# Shaping a nanobody against a Pelagibius YdcH family protein

The target is a YdcH family protein from Pelagibius: MPQGVSPRRKTYPGSGVASRFRALLLTHRSLEEKLETELKRPLPDTATLRRLKRRKLTIKDELEAIQRLLEAMRTAGEGRQVVHAI

The starting nanobody, numbered sequentially along its chain, is: QVQLQESGGGLVQAGGSLRLSCVASGRTLSNDVMVWFRQAPGKERKFVAAIVREYTVYAESVKGRFTISRDNAKNTVHLQMNSLKPEDTAVYYCHSRAAPGRAQYWGKGTQVTVSS

This is the structural model for those sequences.
């Protein structure tokens, strides 16, 4: 509080959550491409693969959490079935 | 077997504050989507706020005035309600949603009455 620094963790209200979801989808795709490239090398770097796989799992967990949150919001607002993602 | 119990409701003057709590027994809430709904007499139940992990969403009518939070150590979800208006008068329900395809649970509700 002494320096008036912004909070370290973001909260994502409605429309901000949708934008975060899209950004995470792009990050997930980028990680898949990097994994594919590394796996095609003659001698793939094991440390690189571990880092990329770990990051990819973290992103997937976040995507799933956001999807569940948005489903809960949509179900309540209109009393209708949750619209599923692709 | 799984029970959600709301508390903290009551009568408050407009501009006042209340803090609702929802405590669970029979399951751990830490991985659930937790939701607050409200229902005014004669009206449909409406979404208020929800939380999962660090992500929160709010109905536009309460944004900036209400804050949802979770205390995993106490298996409890809170709704801090500030700058209360008569329009916020309703029964407030706690709702939990486990992973997709799993059970959903509802609390019995707690009355909030905001007088002018």
């Amino acid at each position: 509080m002494p320096q008036g620094v912004s909070p370290r963790r973001k909260t994502y209200p409605g429309s901000g959550v949708a934008s975060r979801f899209r950004a995470l989808l792009l990050t997930h795709r980028s990680l898949e491409e990097k994994l594919e490239t590394e796996l095609k090398r003659p001698l793939p770097d094991t440390a690189t693969l571990r880092r990329l796989k770990r990051r990819k799992l973290t992103i997937k967990d976040e995507l799933e959490a956001i999807q569940r949150l948005l489903e809960a919001m949509r179900t309540a607002g209109e009393g209708r079935q949750v619209v599923h993602a692709i | 077997q799984v029970q959600l119990q709301e508390s903290g409701g009551g009568l408050v003057q407009a501009g006042g504050s209340l803090r609702l709590s929802c405590v669970a027994s029979g399951r751990t809430l830490s991985n659930d989507v937790m939701v607050w709904f409200r229902q005014a007499p004669g009206k449909e139940r409406k979404f208020v706020a929800a939380i999962v992990r660090e992500y929160t969403v709010y109905a536009e009518s309460v944004k900036g005035r209400f804050t949802i939070s979770r205390d995993n150590a106490k298996n409890t979800v809170h709704l801090q309600m500030n700058s209360l208006k008569p329009e916020d008068t309703a029964v407030y329900y706690c709702h939990s949603r486990a992973a997709p395809g799993r059970a959903q649970y509802w609390g019995k509700g707690t009355q909030v009455t905001v007088s002018s």

All structures and binding outcomes here are computational predictions, and none has been measured.

## CDR2 and the target helix

The first variant, V52I+R53Y, reduces predicted binding. In the binder's CDR2, Ile52 keeps valine's contacts with target Ala65 and Leu69 and adds Arg68. Tyr53, however, leaves target Ala65 for Pro2, and the pose shifts. Losing that hold on the helix may be the cost, though the replacements are not separated. The starting design remains the current lead.

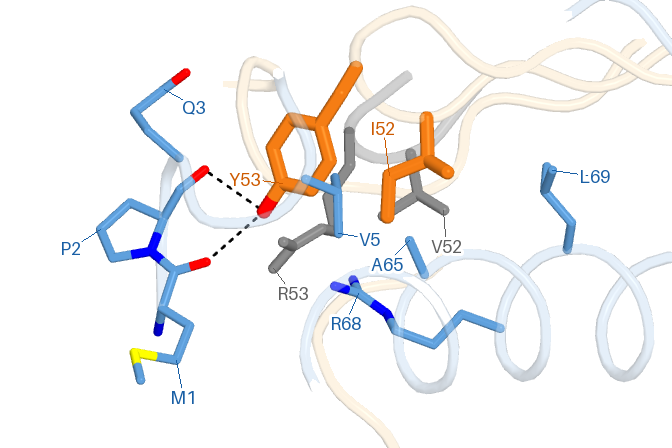
V52I+R53Y near target Pro2, Ala65, Arg68 and Leu69, with old side chains gray, new ones orange and target residues blue. Throughout, dashed lines are the polar contacts of just the one model drawn; only those that persist from model to model count as bonds in the text.

With V57W, also in CDR2, predicted binding is improved. Valine touches target Leu69 and Met73, whereas tryptophan spans Val17, Ala65, Ile66 and Leu69, probably burying more of this nonpolar surface. As the binder resettles, its Tyr55 loses a hydrogen bond to target Glu62 and its Arg53 gains one to the backbone of target Asp61. This variant becomes the current lead.

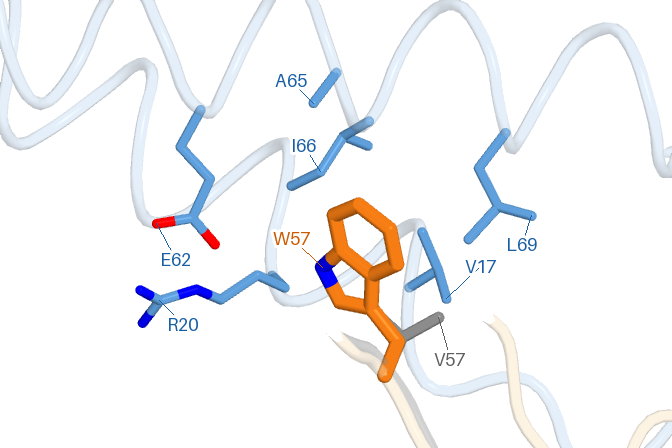
V57W among target Val17, Ala65, Ile66 and Leu69, with the old binder laid onto the new pose.

R53L alone sharply diminishes predicted binding. Leucine cannot reproduce arginine's salt bridge and side-chain hydrogen bonding with target Asp61, and no reliable pose emerges. In this setting, those bonds apparently outweigh any repulsion from nearby target Arg68.

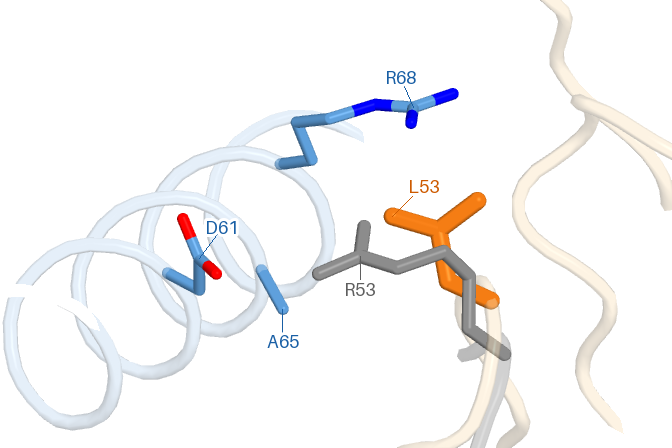
R53L beside target Asp61, Ala65 and Arg68.

For R53L+E54L, predicted binding is greatly reduced. Binder Leu54 removes a negative charge near target Asp61 and makes a backbone hydrogen bond with target Lys10. But binder Leu53 finds no stable partner and Tyr55 also lets go of target Asp61, losses that likely outweigh the relief.

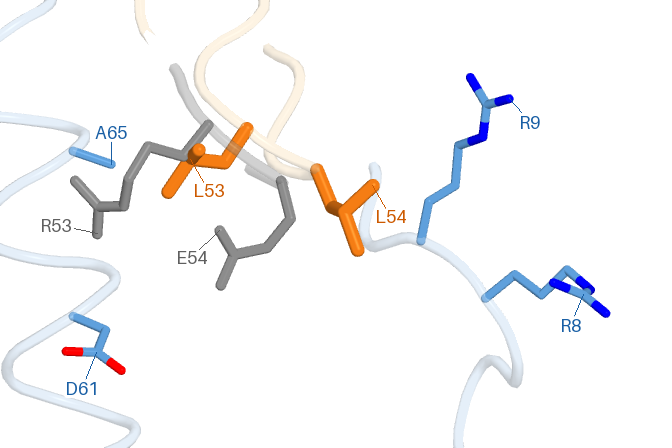
R53L+E54L with target Arg8, Arg9, Asp61 and Ala65.

## The three loops along the helix

R53L+P100Y strongly diminishes predicted binding. The binder's Pro100, in CDR3, has no consistent contact in the current lead, and tyrosine there does not make up for losing the salt bridge to target Asp61. The variant cannot be placed with confidence, so the tyrosine's own effect is unknown.

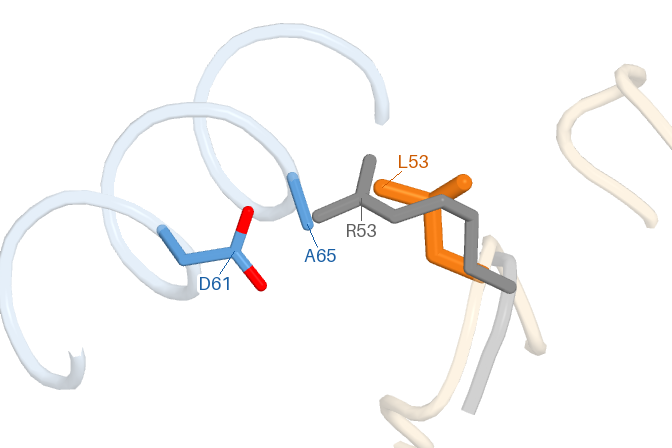
R53L near target Asp61 and Ala65, with the variant laid onto the earlier design's pose.

V52T reduces predicted binding by a wide margin. Threonine is about valine's size, keeps the contact with target Ala65 and adds a hydrogen bond to Glu62, so the local contacts do not explain the drop. The cause may be the shifted pose, in which binder Arg53 loses its bond to the target Asp61 backbone.

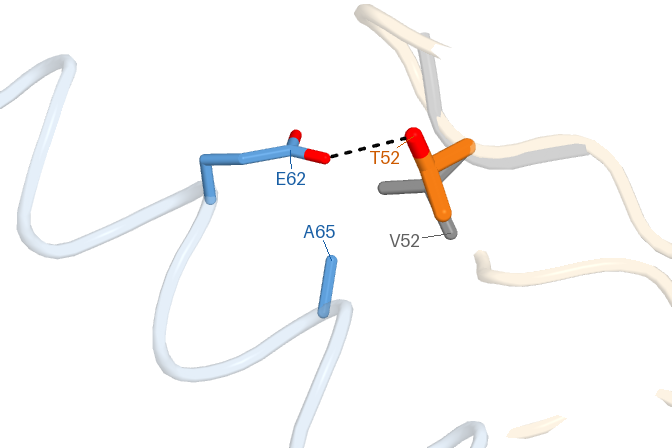
V52T beside target Glu62 and Ala65, with the old binder laid onto the new pose.

V33M+V52F+W57F leaves predicted binding essentially unchanged. Binder Met33, in CDR1, loses target Ala72, while Phe52 extends from target Ala65 to Glu64 and Arg68. Binder Phe57 still covers target Ala65, Ile66 and Leu69, trading Val17 for Tyr12. Elsewhere, new salt bridges may offset lost hydrogen bonds. The current lead stands.

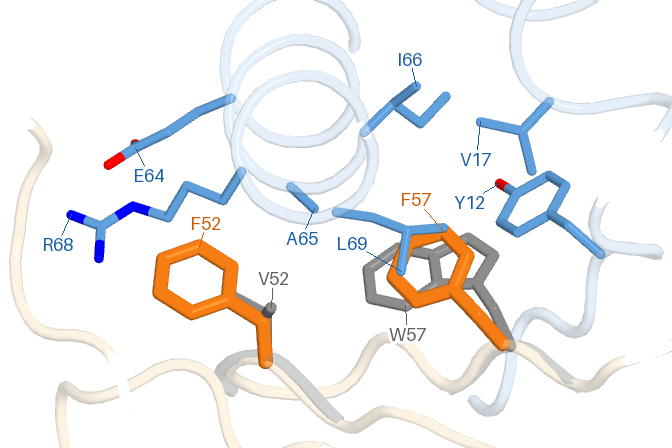
W57F and V52F with target Tyr12, Glu64, Ala65, Ile66 and Leu69, the old binder laid onto the new pose.

Predicted binding is reduced by R97I, in CDR3. Isoleucine still rests against target Ala72 but lacks arginine's reach and its hydrogen bond to Thr75. Bonds from binder Arg53 to target Asp61 and from binder Ala98 to target Arg68 also disappear, which may add to the cost.

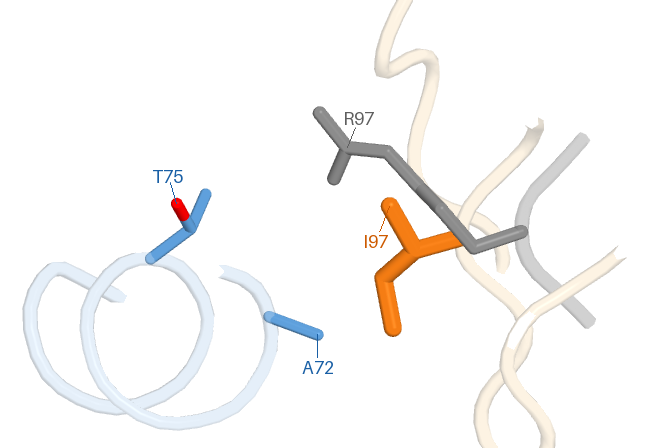
R97I beside target Ala72 and Thr75.

V52G+R53L+Y55I brings a large fall in predicted binding, and no dependable pose is found. The binder gives up valine's packing on target Ala65, arginine's salt bridge to Asp61, and a tyrosine that lies over Asp61, Glu62 and Ala65. Together these probably strip too much from CDR2.

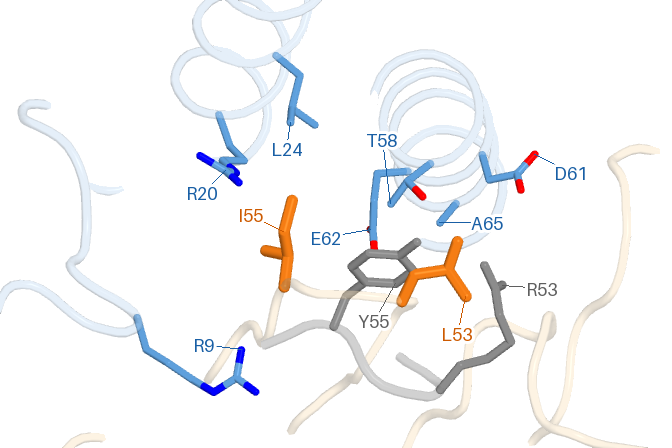
Y55I and R53L with target Arg20, Leu24, Asp61, Glu62 and Ala65.

V52T+R53L+R97I boosts predicted binding, although each replacement alone diminishes it. In a shifted pose, binder Thr52 hydrogen-bonds to target Glu62 and packs against Ala65 and Leu69. Binder Leu53 lies against target Asp61 in place of the salt bridge, with backbone hydrogen bonds to Arg9 and Glu62. Binder Ile97 exchanges target Thr75 for packing and a backbone bond with Arg68. The three seem to support an arrangement that none reaches singly, and all join V57W in the current lead.

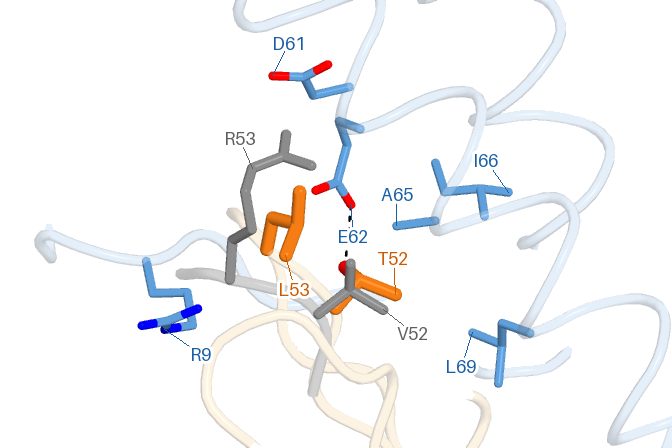
R53L and V52T with target Arg9, Asp61, Glu62 and Ala65, the old binder laid onto the new pose.

## Around target Arg68 and Glu62

With N31D, in CDR1, predicted binding is about the same. Both residues bond to target Arg68 through their backbone, which may be why the added negative charge brings nothing. The replacement is not kept.

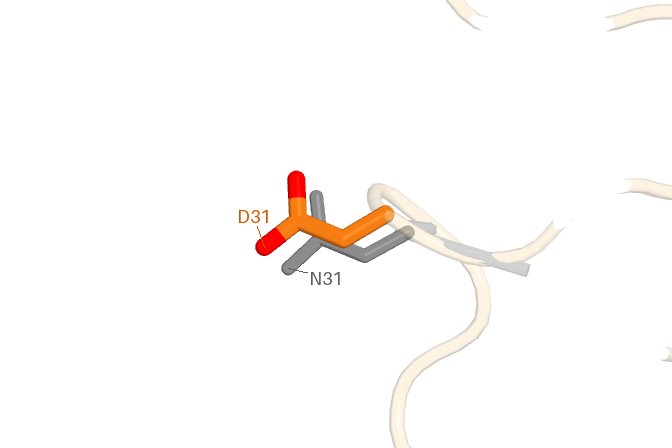
N31D, with no target residue close enough to be drawn.

V33T+Y55M+A99F greatly diminishes predicted binding. In the current lead, binder Tyr55 sits among target Lys10, Tyr12, Arg20, Leu24, Glu62 and Ile66, of which methionine retains only Arg20 and Glu62. The more polar Thr33 of the binder loses target Ala65 and Arg68, and its position 99 moves from target Arg68 to Asp61 and Glu64. Lost aromatic packing is a plausible cause, but it is not isolated.

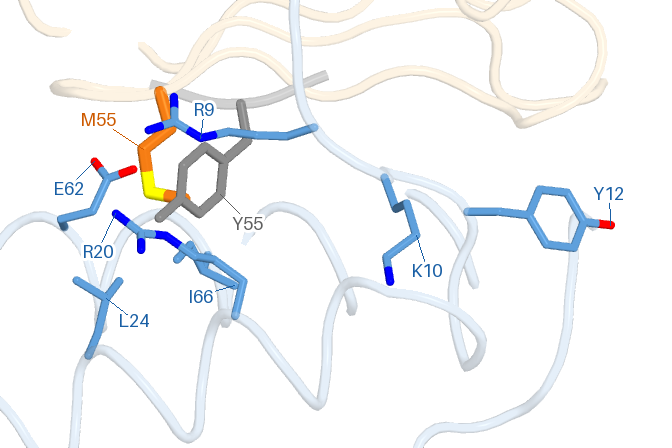
Y55M among target Lys10, Tyr12, Arg20, Leu24, Glu62 and Ile66.

E54D makes no appreciable difference to predicted binding. The shorter side chain loses its packing on target Thr58 and Glu62 and puts its charge near that glutamate. The backbone hydrogen bond to target Glu62 survives and may matter more. The current lead keeps Glu54.

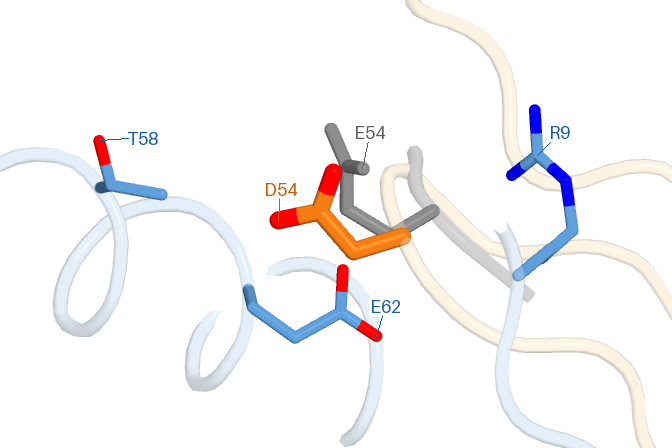
E54D near target Arg9, Thr58 and Glu62.

After N31D+E54L, predicted binding is effectively unchanged. Binder Leu54 touches target Thr58 and Glu62 as glutamate does, and both replaced positions keep their backbone bonds. This suggests that neither depends much on charge, and neither replacement is carried forward.

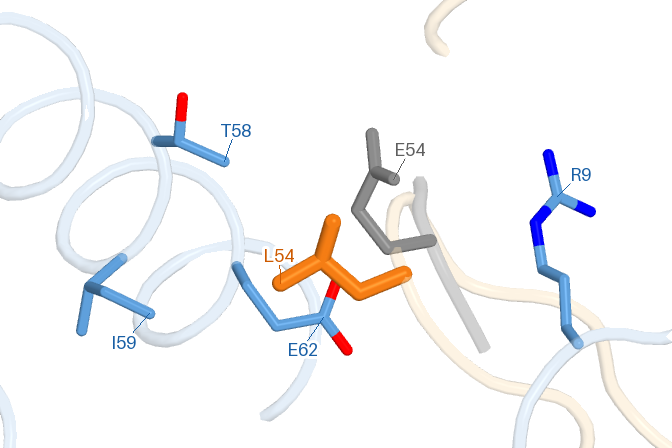
E54L near target Arg9, Thr58, Ile59 and Glu62.

## The target's N-terminal loop and neighbouring helices

Y58W+G101N improves predicted binding. Like tyrosine, binder Trp58 pairs its backbone with target Tyr12 and Gly14. Its larger ring extends the packing from target Thr11 to Tyr12 and Pro13, and it adds hydrogen bonds to Thr11 and the Tyr12 backbone. Binder position 101 has no persistent contact before or after. The contacts point toward the tryptophan, but no variant separates the two, and both enter the current lead.

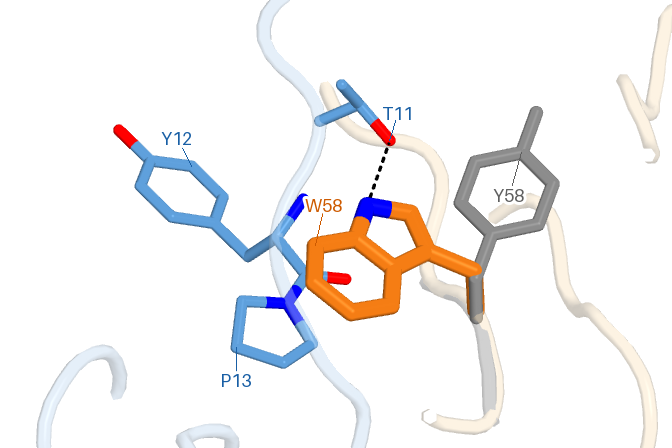
Y58W against target Thr11, Tyr12 and Pro13, with the old binder laid onto the new pose.

With W57G, predicted binding is severely reduced. Binder Trp57 bridges target Tyr12, Val17, Arg20, Ile66 and Leu69, whereas glycine, in a shifted pose, only grazes Val83, His84 and Ala85 near the target's C-terminus. The ring appears to anchor CDR2, and it stays.

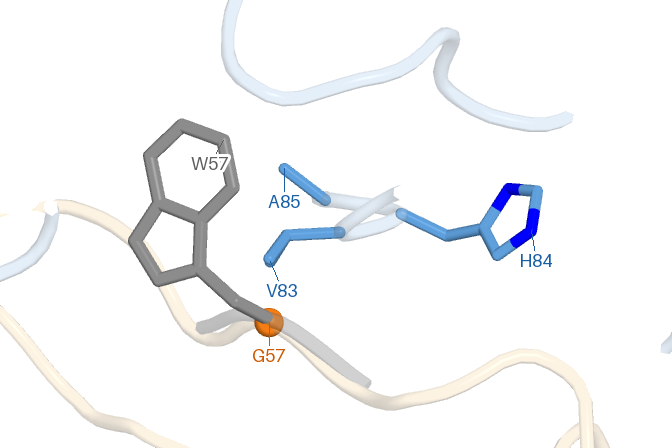
W57G with target Val83, His84 and Ala85, the old binder laid onto the new pose.

N31K leaves predicted binding about where it was. The backbone bond to target Arg68 persists with lysine as with aspartate, again suggesting that this side chain matters little. Binder Arg45 loses a hydrogen bond to target Gly79 at no evident cost, and the replacement is not adopted.

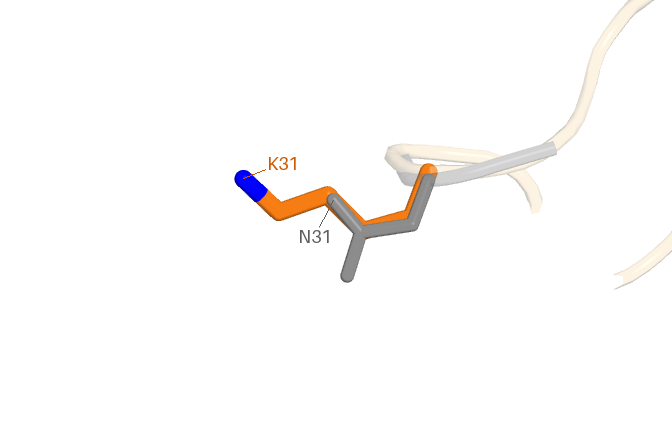
N31K, with no target residue near enough to be shown.

## The interface as a whole

The best design carries V52T+R53L+W57's parent replacement V57W, together with Y58W+R97I+G101N, and its predicted binding is greatly improved over the start, with a confidently modelled interface. Its sequence is: QVQLQESGGGLVQAGGSLRLSCVASGRTLSNDVMVWFRQAPGKERKFVAAITLEYTWWAESVKGRFTISRDNAKNTVHLQMNSLKPEDTAVYYCHSIAAPNRAQYWGKGTQVTVSS

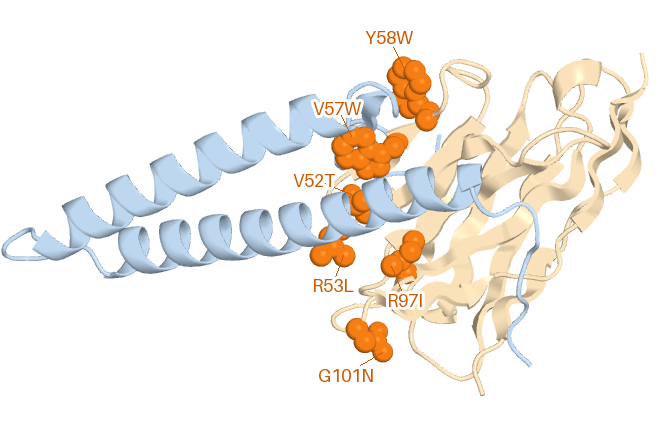
The whole final complex, with the target pale blue, the binder pale orange and side chains that differ from the start as orange spheres.

The predictions favor a CDR2 that engages both the target helix from Asp61 to Leu69 and the target loop from Arg9 to Gly14. Binder position 57 calls for a large aromatic: tryptophan outperforms valine and glycine, and phenylalanine is tolerated in one combination. Binder Tyr55 and Trp58 add broad ring packing, although their contributions are not isolated, while positions 56 and 58 pair backbone to backbone with the target loop.

Along the helix, the favored binder has a small hydroxyl side chain at 52 for target Glu62 and aliphatic ones at 53 and 97, but only as a set. Without those partners, arginine does better at both 53 and 97. Binder Val33, Phe37 and Phe47 cover further nonpolar surface, including target Leu69, Met73 and Ala76. Binder positions 31 and 54 bond through their backbones and tolerate changes of charge in the later designs.

The predictions argue against removing the ring at binder position 57, probably also the one at 55, and against giving up the bonds to target Asp61 unless new contacts take their place.